# Fitting a nanobody to a DUF3223 protein

A phenylalanine on a β-strand offers an aromatic ring at this site, with charged and polar residues around it. The target is a DUF3223 domain-containing protein from Alphaproteobacteria, and the binder is a nanobody. Every structure and outcome here is computed, and none has been checked by experiment.

Target sequence: MGKKKPVNLSSGLTFEAAGKANAYFKKVLNDTPLDQAVSPDNLSNVLALYKDYCNAVPGHDVPHKPINVFRRWNNDERPNGSYVTTSCFYVHFDNGAEKAFSYSKAVSAIANHFG

Starting nanobody: QVQLVESGGGLVQAGGSLRLSCAVSGRTFNIAMMGWFRQAPGKEREFVATIVVSTDFPLYADSVKGRFTISRDTAKNMVFLQMNSLKIEDTALYYCAVLRYLRRRGGRPSEMKYYWGQGTQVTVSS

Predicted structure:
């Protein structure tokens, strides 16, 4: 009732809980070689994750069509001066622009929007 | 750096066909994606077709699906656009594009940059 929030993506892919959605997209990211595009089998679902994220968070939309998703490194410097080196999804748009997004933030936003 | 030379544009009657070619030379490694974009007068540049280098998987704009086919010759670093059943609204300057990535030292994030050709004109007459 209040513990699990389902995640139902516009691609038709559904998860009974946010934790399962997180695990799914973590695997998609980690299976994608660095600096390469997500596999064709995963592209529609990762694009749907991004689009649904934008719908759940007002003002996140970009007025261009997403056409691909890549895995790239993202180096974050922590406030204490240490580094965290991670990778994340980067959406590429039909105008040549790109935008990084966190799959975990997207899942949380979608789950809370419908929950 | 990287050089892109388009060819194959021209004047063609509606319903006809053209094949565009793009030769990519210079720094041709670390190319993630190749593609074709187009720009009609007074409009923004729009995506037509792309092909991901690692998978050879093509993507098409809805307006060209079933009529246009992207392909490439990996040995020669060439990308092609076969355009069939051409319509007047396909009239545009067609650009070849490549997306390159540059790996940074010390594990810093890679940089991705599009490189564009000068374009080749396609004009479809009724």
């Amino acid at each position: 009732m209040g513990k699990k929030k389902p995640v139902n993506l516009s691609s038709g892919l559904t998860f009974e809980a946010a934790g399962k959605a997180n695990a799914y997209f973590k695997k998609v990211l980690n299976d994608t070689p660095l600096d390469q595009a997500v596999s064709p089998d995963n592209l529609s679902n990762v694009l749907a994750l991004y689009k649904d994220y934008c719908n759940a968070v007002p003002g996140h939309d970009v007025p261009h069509k997403p056409i691909n998703v890549f895995r790239r490194w993202n180096n974050d410097e922590r406030p204490n001066g240490s580094y965290v080196t991670t990778s994340c999804f980067y959406v590429h748009f039909d105008n040549g622009a790109e935008k990084a997004f966190s799959y975990s933030k997207a899942v949380s936003a979608i789950a809370n929007h419908f929950g | 750096q990287v050089q892109l030379v388009e060819s194959g544009g021209g004047l063609v009657q509606a319903g006809g066909s053209l094949r565009l070619s793009c030769a990519v030379s210079g720094r041709t490694f670390n190319i993630a994606m190749m593609g074709w974009f187009r720009q009609a007068p007074g409009k923004e540049r729009e995506f037509v077709a792309t092909i991901v280098v690692s998978t050879d998987f093509p993507l098409y704009a809805d307006s060209v699906k079933g009529r246009f086919t992207i392909s490439r010759d990996t040995a020669k670093n060439m990308v092609f656009l076969q355009m069939n059943s051409l319509k007047i609204e396909d009239t545009a300057l067609y650009y070849c594009a490549v997306l390159r990535y540059l790996r940074r030292r010390g594990g810093r994030p890679s940089e991705m940059k599009y490189y564009w050709g000068q374009g080749t004109q396609v004009t479809v007459s009724s």

Numbering runs sequentially along each chain, with no antibody scheme. The ring is the target's Phe70, approached by the binder's CDR1 and CDR3 loops. Each trial edits the current lead, which is initially the starting nanobody.

## Trial 1

Q: The binder's Tyr114, in CDR3, rests against the target's Gly96. What follows from changing Tyr114 to Gly?

A: The variant scores far below the current lead and is dropped. It cannot be placed on the target with confidence. Glycine removes the ring and loosens the backbone, which may leave CDR3 poorly supported.

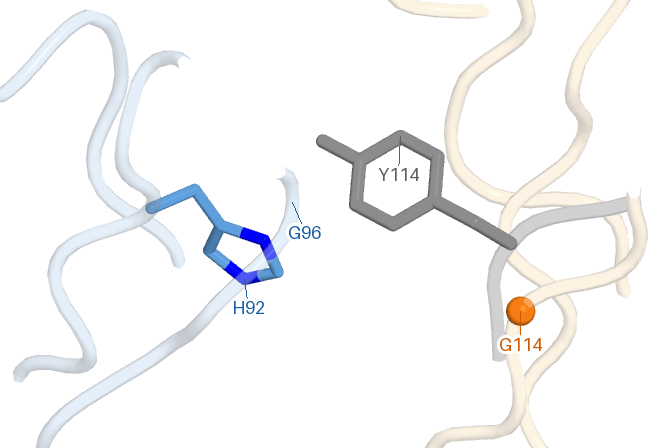
Tyr114 to Gly near target His92 and Gly96, with the old side chain gray, the new one orange and target residues blue. Here and below, any dashes link polar atoms that lie close in one sampled model; the text counts only contacts that most of the models share.

## Trial 2

Q: Met112 in CDR3 touches the target's Asp35, Phe70 and Arg72. How does Met112 to Pro compare?

A: It scores level with the current lead, so methionine stays. Proline touches the target's Glu98 instead. The binder's Leu99 leaves Phe70, but its Tyr101 reaches that ring, while its Ser54 and Leu59 settle against target Gln36 and Asn68. These gains may offset the losses.

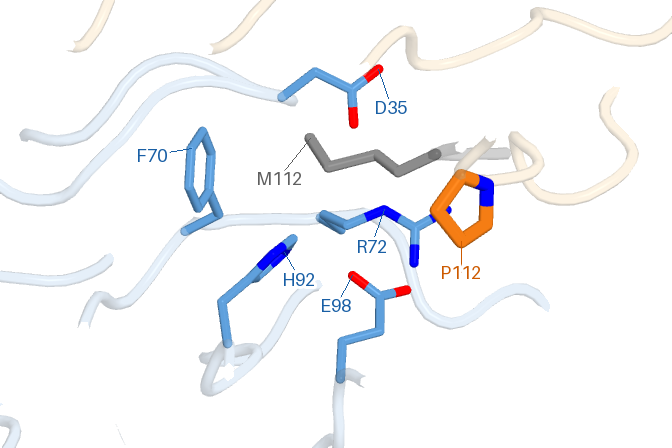
Met112 to Pro, with target Asp35, Phe70, Arg72, His92 and Glu98.

## Trial 3

Q: In CDR1, Met33 leans on the target's Phe70. What does Met33 to Leu do?

A: The result is about even, and the current lead stands. Leucine touches the same ring, so one hydrophobic side chain apparently substitutes for the other.

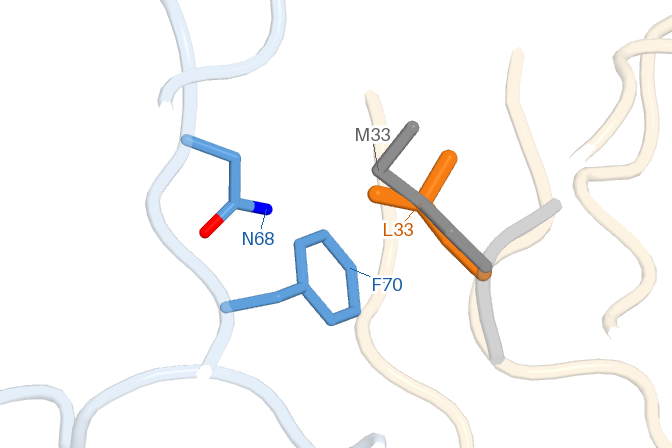
Met33 to Leu beside target Asn68 and Phe70.

## Trial 4

Q: Pro109 in CDR3 lies against the target's Asn74 and Asn75. What happens on changing Pro109 to Ser?

A: This design scores above the current lead and replaces it. Serine only grazes the target's Trp73, but the backbone of binder Gly107 now hydrogen-bonds to that residue. The binder's Tyr114 gains a hydrogen bond to target His92, while its Thr55 leaves target Pro40. Removing proline's rigid ring may let the loop settle more comfortably.

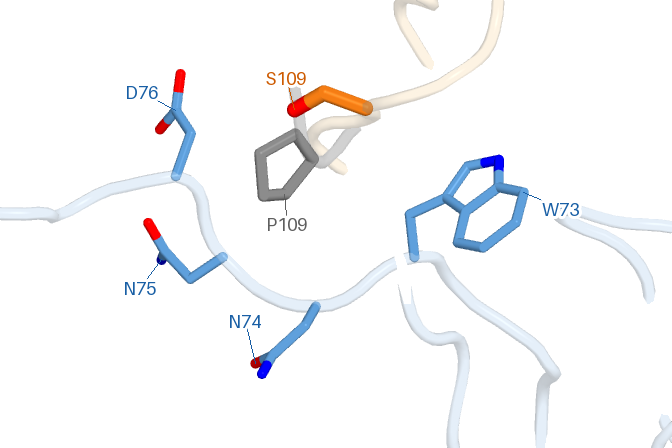
Pro109 to Ser, with target Trp73, Asn74, Asn75 and Asp76.

## Trial 5

Q: Ser110 in CDR3 hydrogen-bonds to the target's Asp35 and, through the backbone, to Arg72. How does Ser110 to Thr fare?

A: It scores below the current lead and is set aside. Threonine keeps those bonds and presses against Asp35, but the binder's Arg103 loses its hydrogen bond to the backbone of target Leu34. The extra methyl group may crowd this polar cluster.

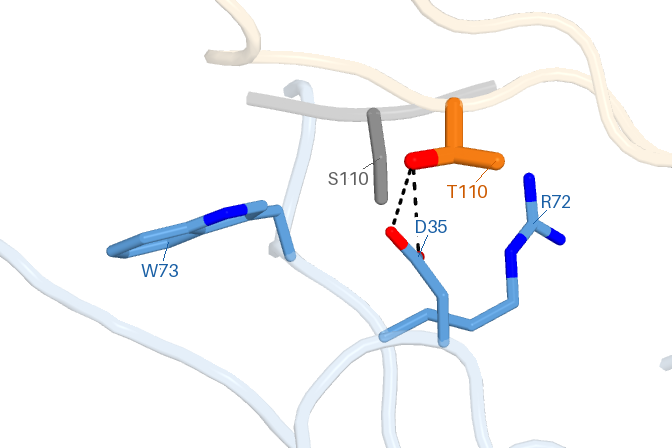
Ser110 to Thr among target Asp35, Arg72 and Trp73.

## Trial 6

Q: Leu99 in CDR3 nestles against the target's Phe70 and His92. What comes of Leu99 to Arg?

A: Arginine scores far below the current lead, so leucine remains. No reliable arrangement of the complex emerges. A long, charged side chain probably fits badly where a compact hydrocarbon meets these rings.

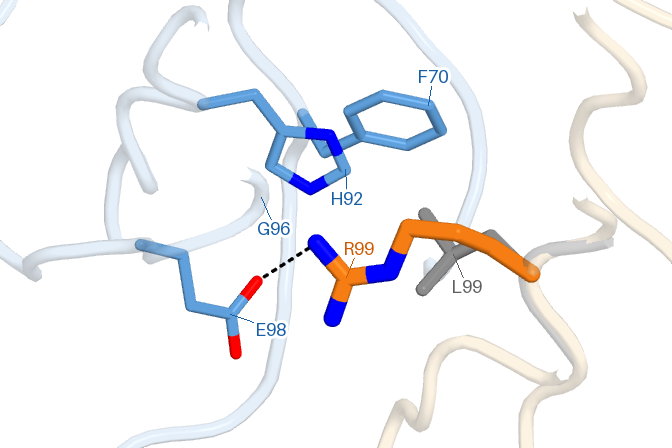
Leu99 to Arg, with target Phe70, His92, Gly96 and Glu98.

## Trial 7

Q: The binder's Tyr114 now hydrogen-bonds to target His92 as well as touching Gly96. Where does Tyr114 to Thr land?

A: It scores far below the current lead and is discarded. Again the binder's placement is uncertain. Threonine has a hydroxyl but lacks tyrosine's reach and flat face. Together with the glycine result, this suggests that the large ring matters.

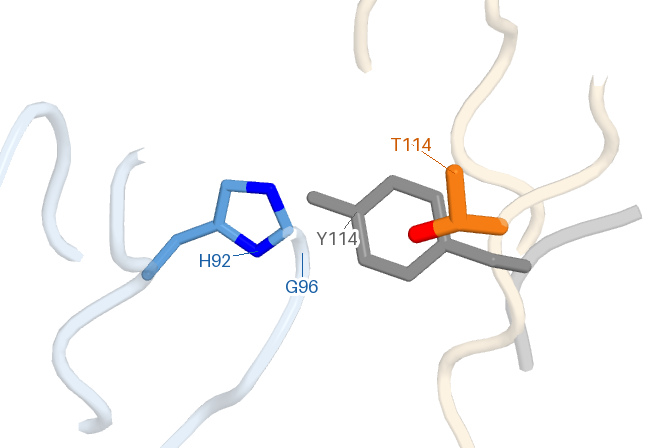
Tyr114 to Thr near target His92 and Gly96.

## Trial 8

Q: Arg103 in CDR3 forms a salt bridge with the target's Asp35 and a hydrogen bond to the Leu34 backbone. What is the effect of Arg103 to Trp?

A: The edit scores below the current lead and is not kept. Tryptophan finds no lasting partner. The binder's Met112 gains contact with target His92, while its Tyr114 loses the hydrogen bond there. The likely cost is the missing positive charge opposite Asp35.

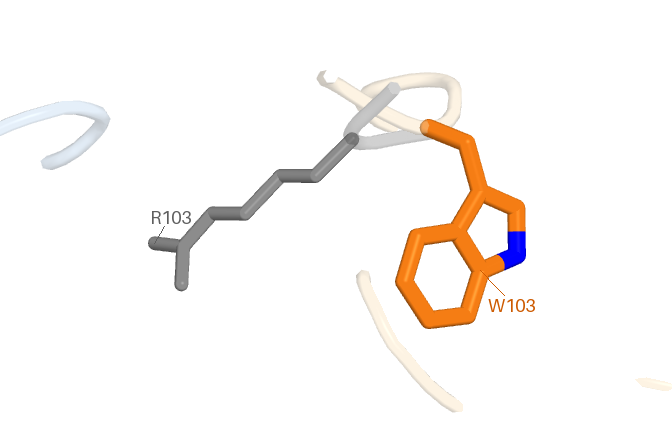
Arg103 to Trp, with the old binder laid onto the new pose and no target residue near enough to draw.

## Trial 9

Q: Arg105 in CDR3 touches and hydrogen-bonds to the target's Tyr83. What about Arg105 to Ser?

A: The two designs score about alike, and arginine stays. Serine makes no consistent contact with the target, which suggests that the Tyr83 interaction contributes little.

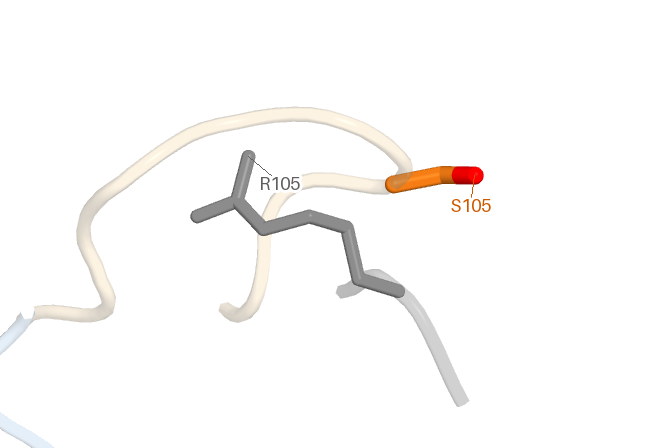
Arg105 to Ser, with the old binder superimposed on the new pose and no target residue within drawing range.

## Trial 10

Q: With the binder's Arg105 still against target Tyr83, how does Arg105 to Lys perform?

A: It too scores on a par with the current lead, which is unchanged. Lysine keeps the charge but holds no steady contact. Neither charge nor length seems important here.

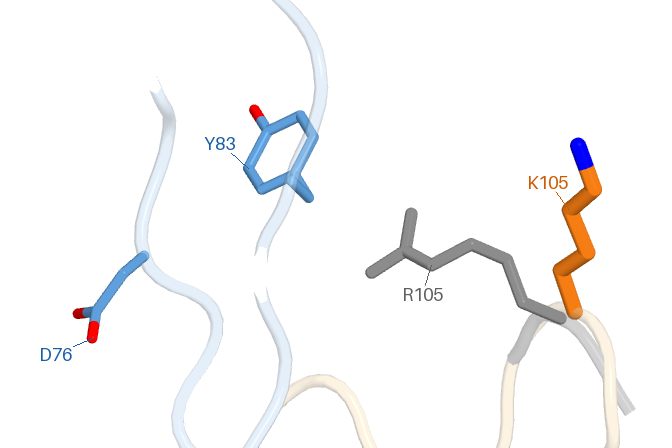
Arg105 to Lys, with target Asp76 and Tyr83.

## Trial 11

Q: Gly107 in CDR3 makes a backbone hydrogen bond to the target's Trp73. What results from Gly107 to Gln?

A: Glutamine scores much like the current lead and is not adopted. The bond disappears with no stable contact in its place, so it probably cannot explain the gain in trial 4 by itself.

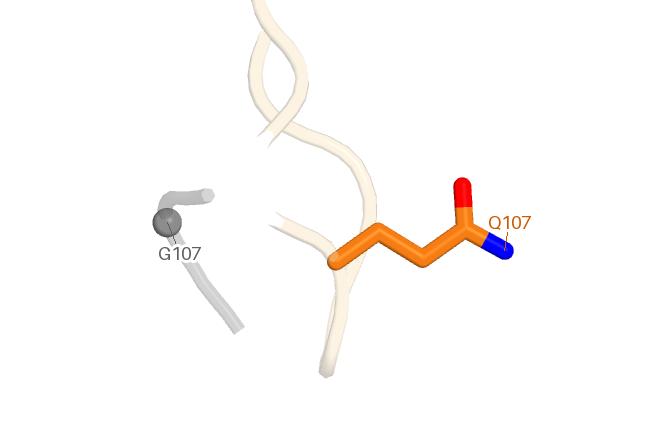
Gly107 to Gln, with the old binder overlaid on the new pose and no target residue close enough to show.

## Trial 12

Q: The binder's Met33 still lies against target Phe70. How does Met33 to Glu turn out?

A: Glutamate scores above the current lead and is carried forward. It keeps the Phe70 contact and adds a hydrogen bond to the target's Asn68, although binder Tyr114 loses its bond to target His92. Its carbon stem can meet the ring while its carboxylate reaches an amide. That may be its advantage over both methionine and leucine.

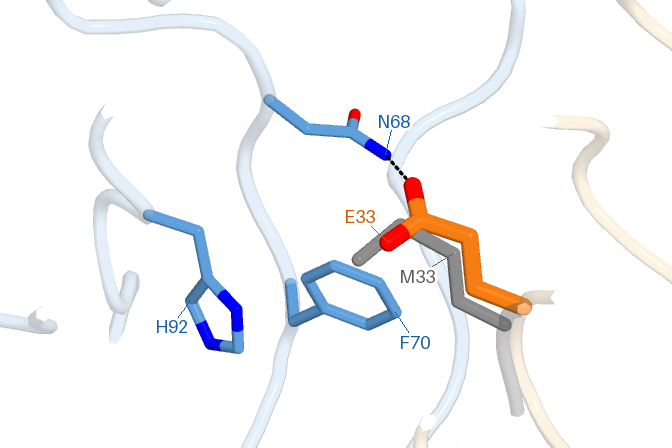
Met33 to Glu, with target Asn68, Phe70 and His92.

## Trial 13

Q: The binder's Gly107 retains its backbone bond to target Trp73. What does Gly107 to Tyr bring?

A: It scores neither above nor below the current lead to any clear degree, so glycine stays. Tyrosine makes no persistent contact, though the neighboring Arg108 comes to rest on target Trp73. This stretch of loop appears to tolerate bulk.

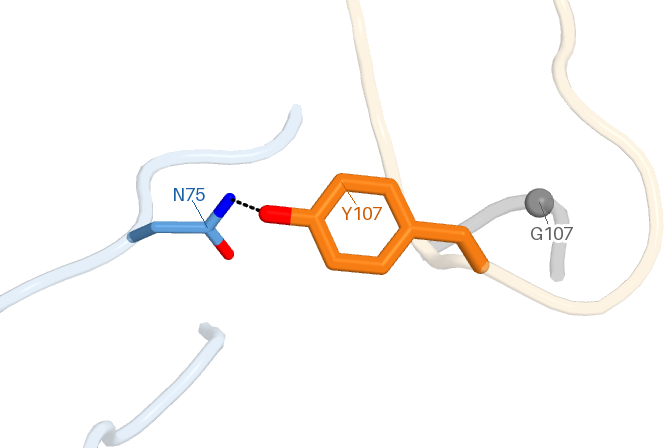
Gly107 to Tyr near target Asn75.

## Trial 14

Q: The binder's Leu99 remains against target Phe70 and His92. What is the outcome of Leu99 to Phe?

A: Phenylalanine scores far below the current lead and is dropped. It touches the same residues, so the contacts alone do not explain the fall. Since arginine also fares badly, the space may suit leucine's size and shape in particular.

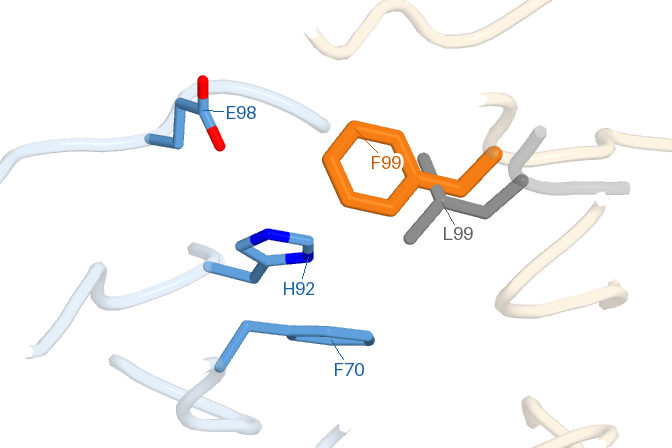
Leu99 to Phe, with target Phe70, His92 and Glu98.

## Trial 15

Q: Val52 in CDR2 sits against the target's Ala37. Where does Val52 to Asp leave the design?

A: It scores above the current lead and takes its place. Aspartate only brushes Ala37, and the binder's Glu33 loses contact with target Phe70. These changes do not account for the gain. One possibility is that the position is partly exposed to water and favors a polar group.

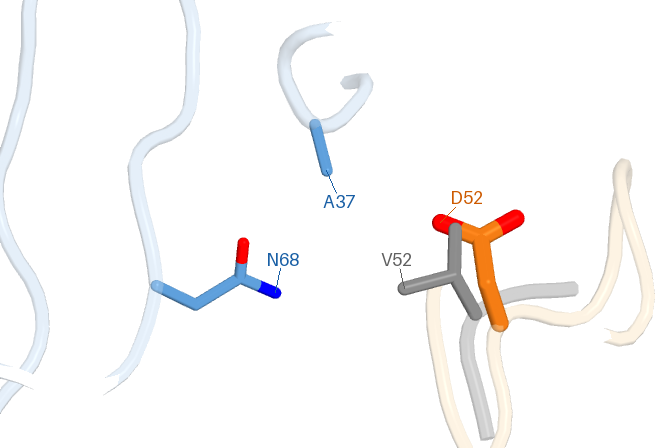
Val52 to Asp beside target Ala37 and Asn68.

## Trial 16

Q: Ser54 in CDR2 only skims the target's Gln36. What follows from Ser54 to Gln?

A: The variant scores roughly the same as the current lead, and serine is retained. The longer side chain rests against Gln36, but this added contact seems to be worth little.

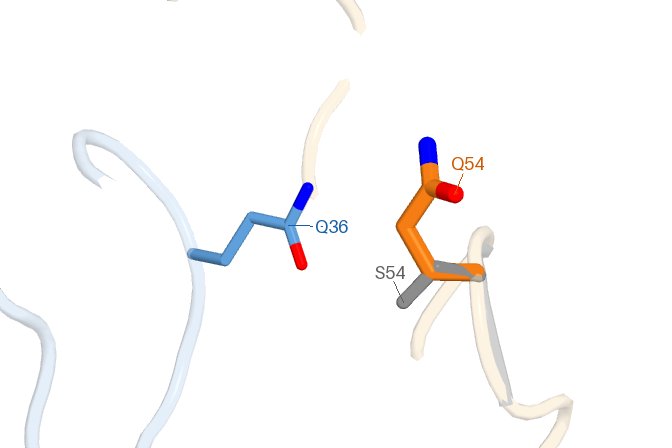
Ser54 to Gln next to target Gln36.

## What this target wants

The best design comes from trial 15 and carries Pro109 to Ser, Met33 to Glu and Val52 to Asp. It scores far above the start, and its predicted interface is moderately confident.

Final nanobody: QVQLVESGGGLVQAGGSLRLSCAVSGRTFNIAEMGWFRQAPGKEREFVATIDVSTDFPLYADSVKGRFTISRDTAKNMVFLQMNSLKIEDTALYYCAVLRYLRRRGGRSSEMKYYWGQGTQVTVSS

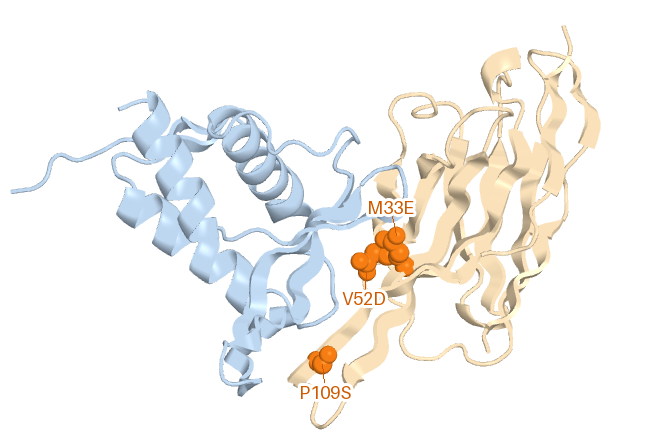
The whole final complex, with the target pale blue, the binder pale orange and side chains that differ from the start as orange spheres.

The predictions favor a CDR3 with compact, hydrophobic Leu99 against target Phe70 and His92, and aromatic Tyr114 over target Gly96. Around target Asp35, they favor positively charged Arg103 and small, hydrogen-bonding Ser110.

Outside CDR3, the binder's Phe37, Phe47, Phe57 and Leu59 cover target Gly96, Ile67, Asp94, Pro40, Leu43 and Asn68, while its Asp62 pairs with target Lys65. These positions carry much of the modelled interface but remain untested.

The predictions also favor serine at binder position 109 and acidic side chains at 33 and 52. None of these holds a firm target contact in the final model, even the earlier Glu33 bond to Asn68, so their benefit may be indirect. Binder positions 54, 105, 107 and 112 tolerate the substitutions tried.

The edits to avoid, by these predictions, are those that enlarge or charge Leu99, shrink Tyr114, add a branch to Ser110 or trade the charge of Arg103 for aromatic bulk.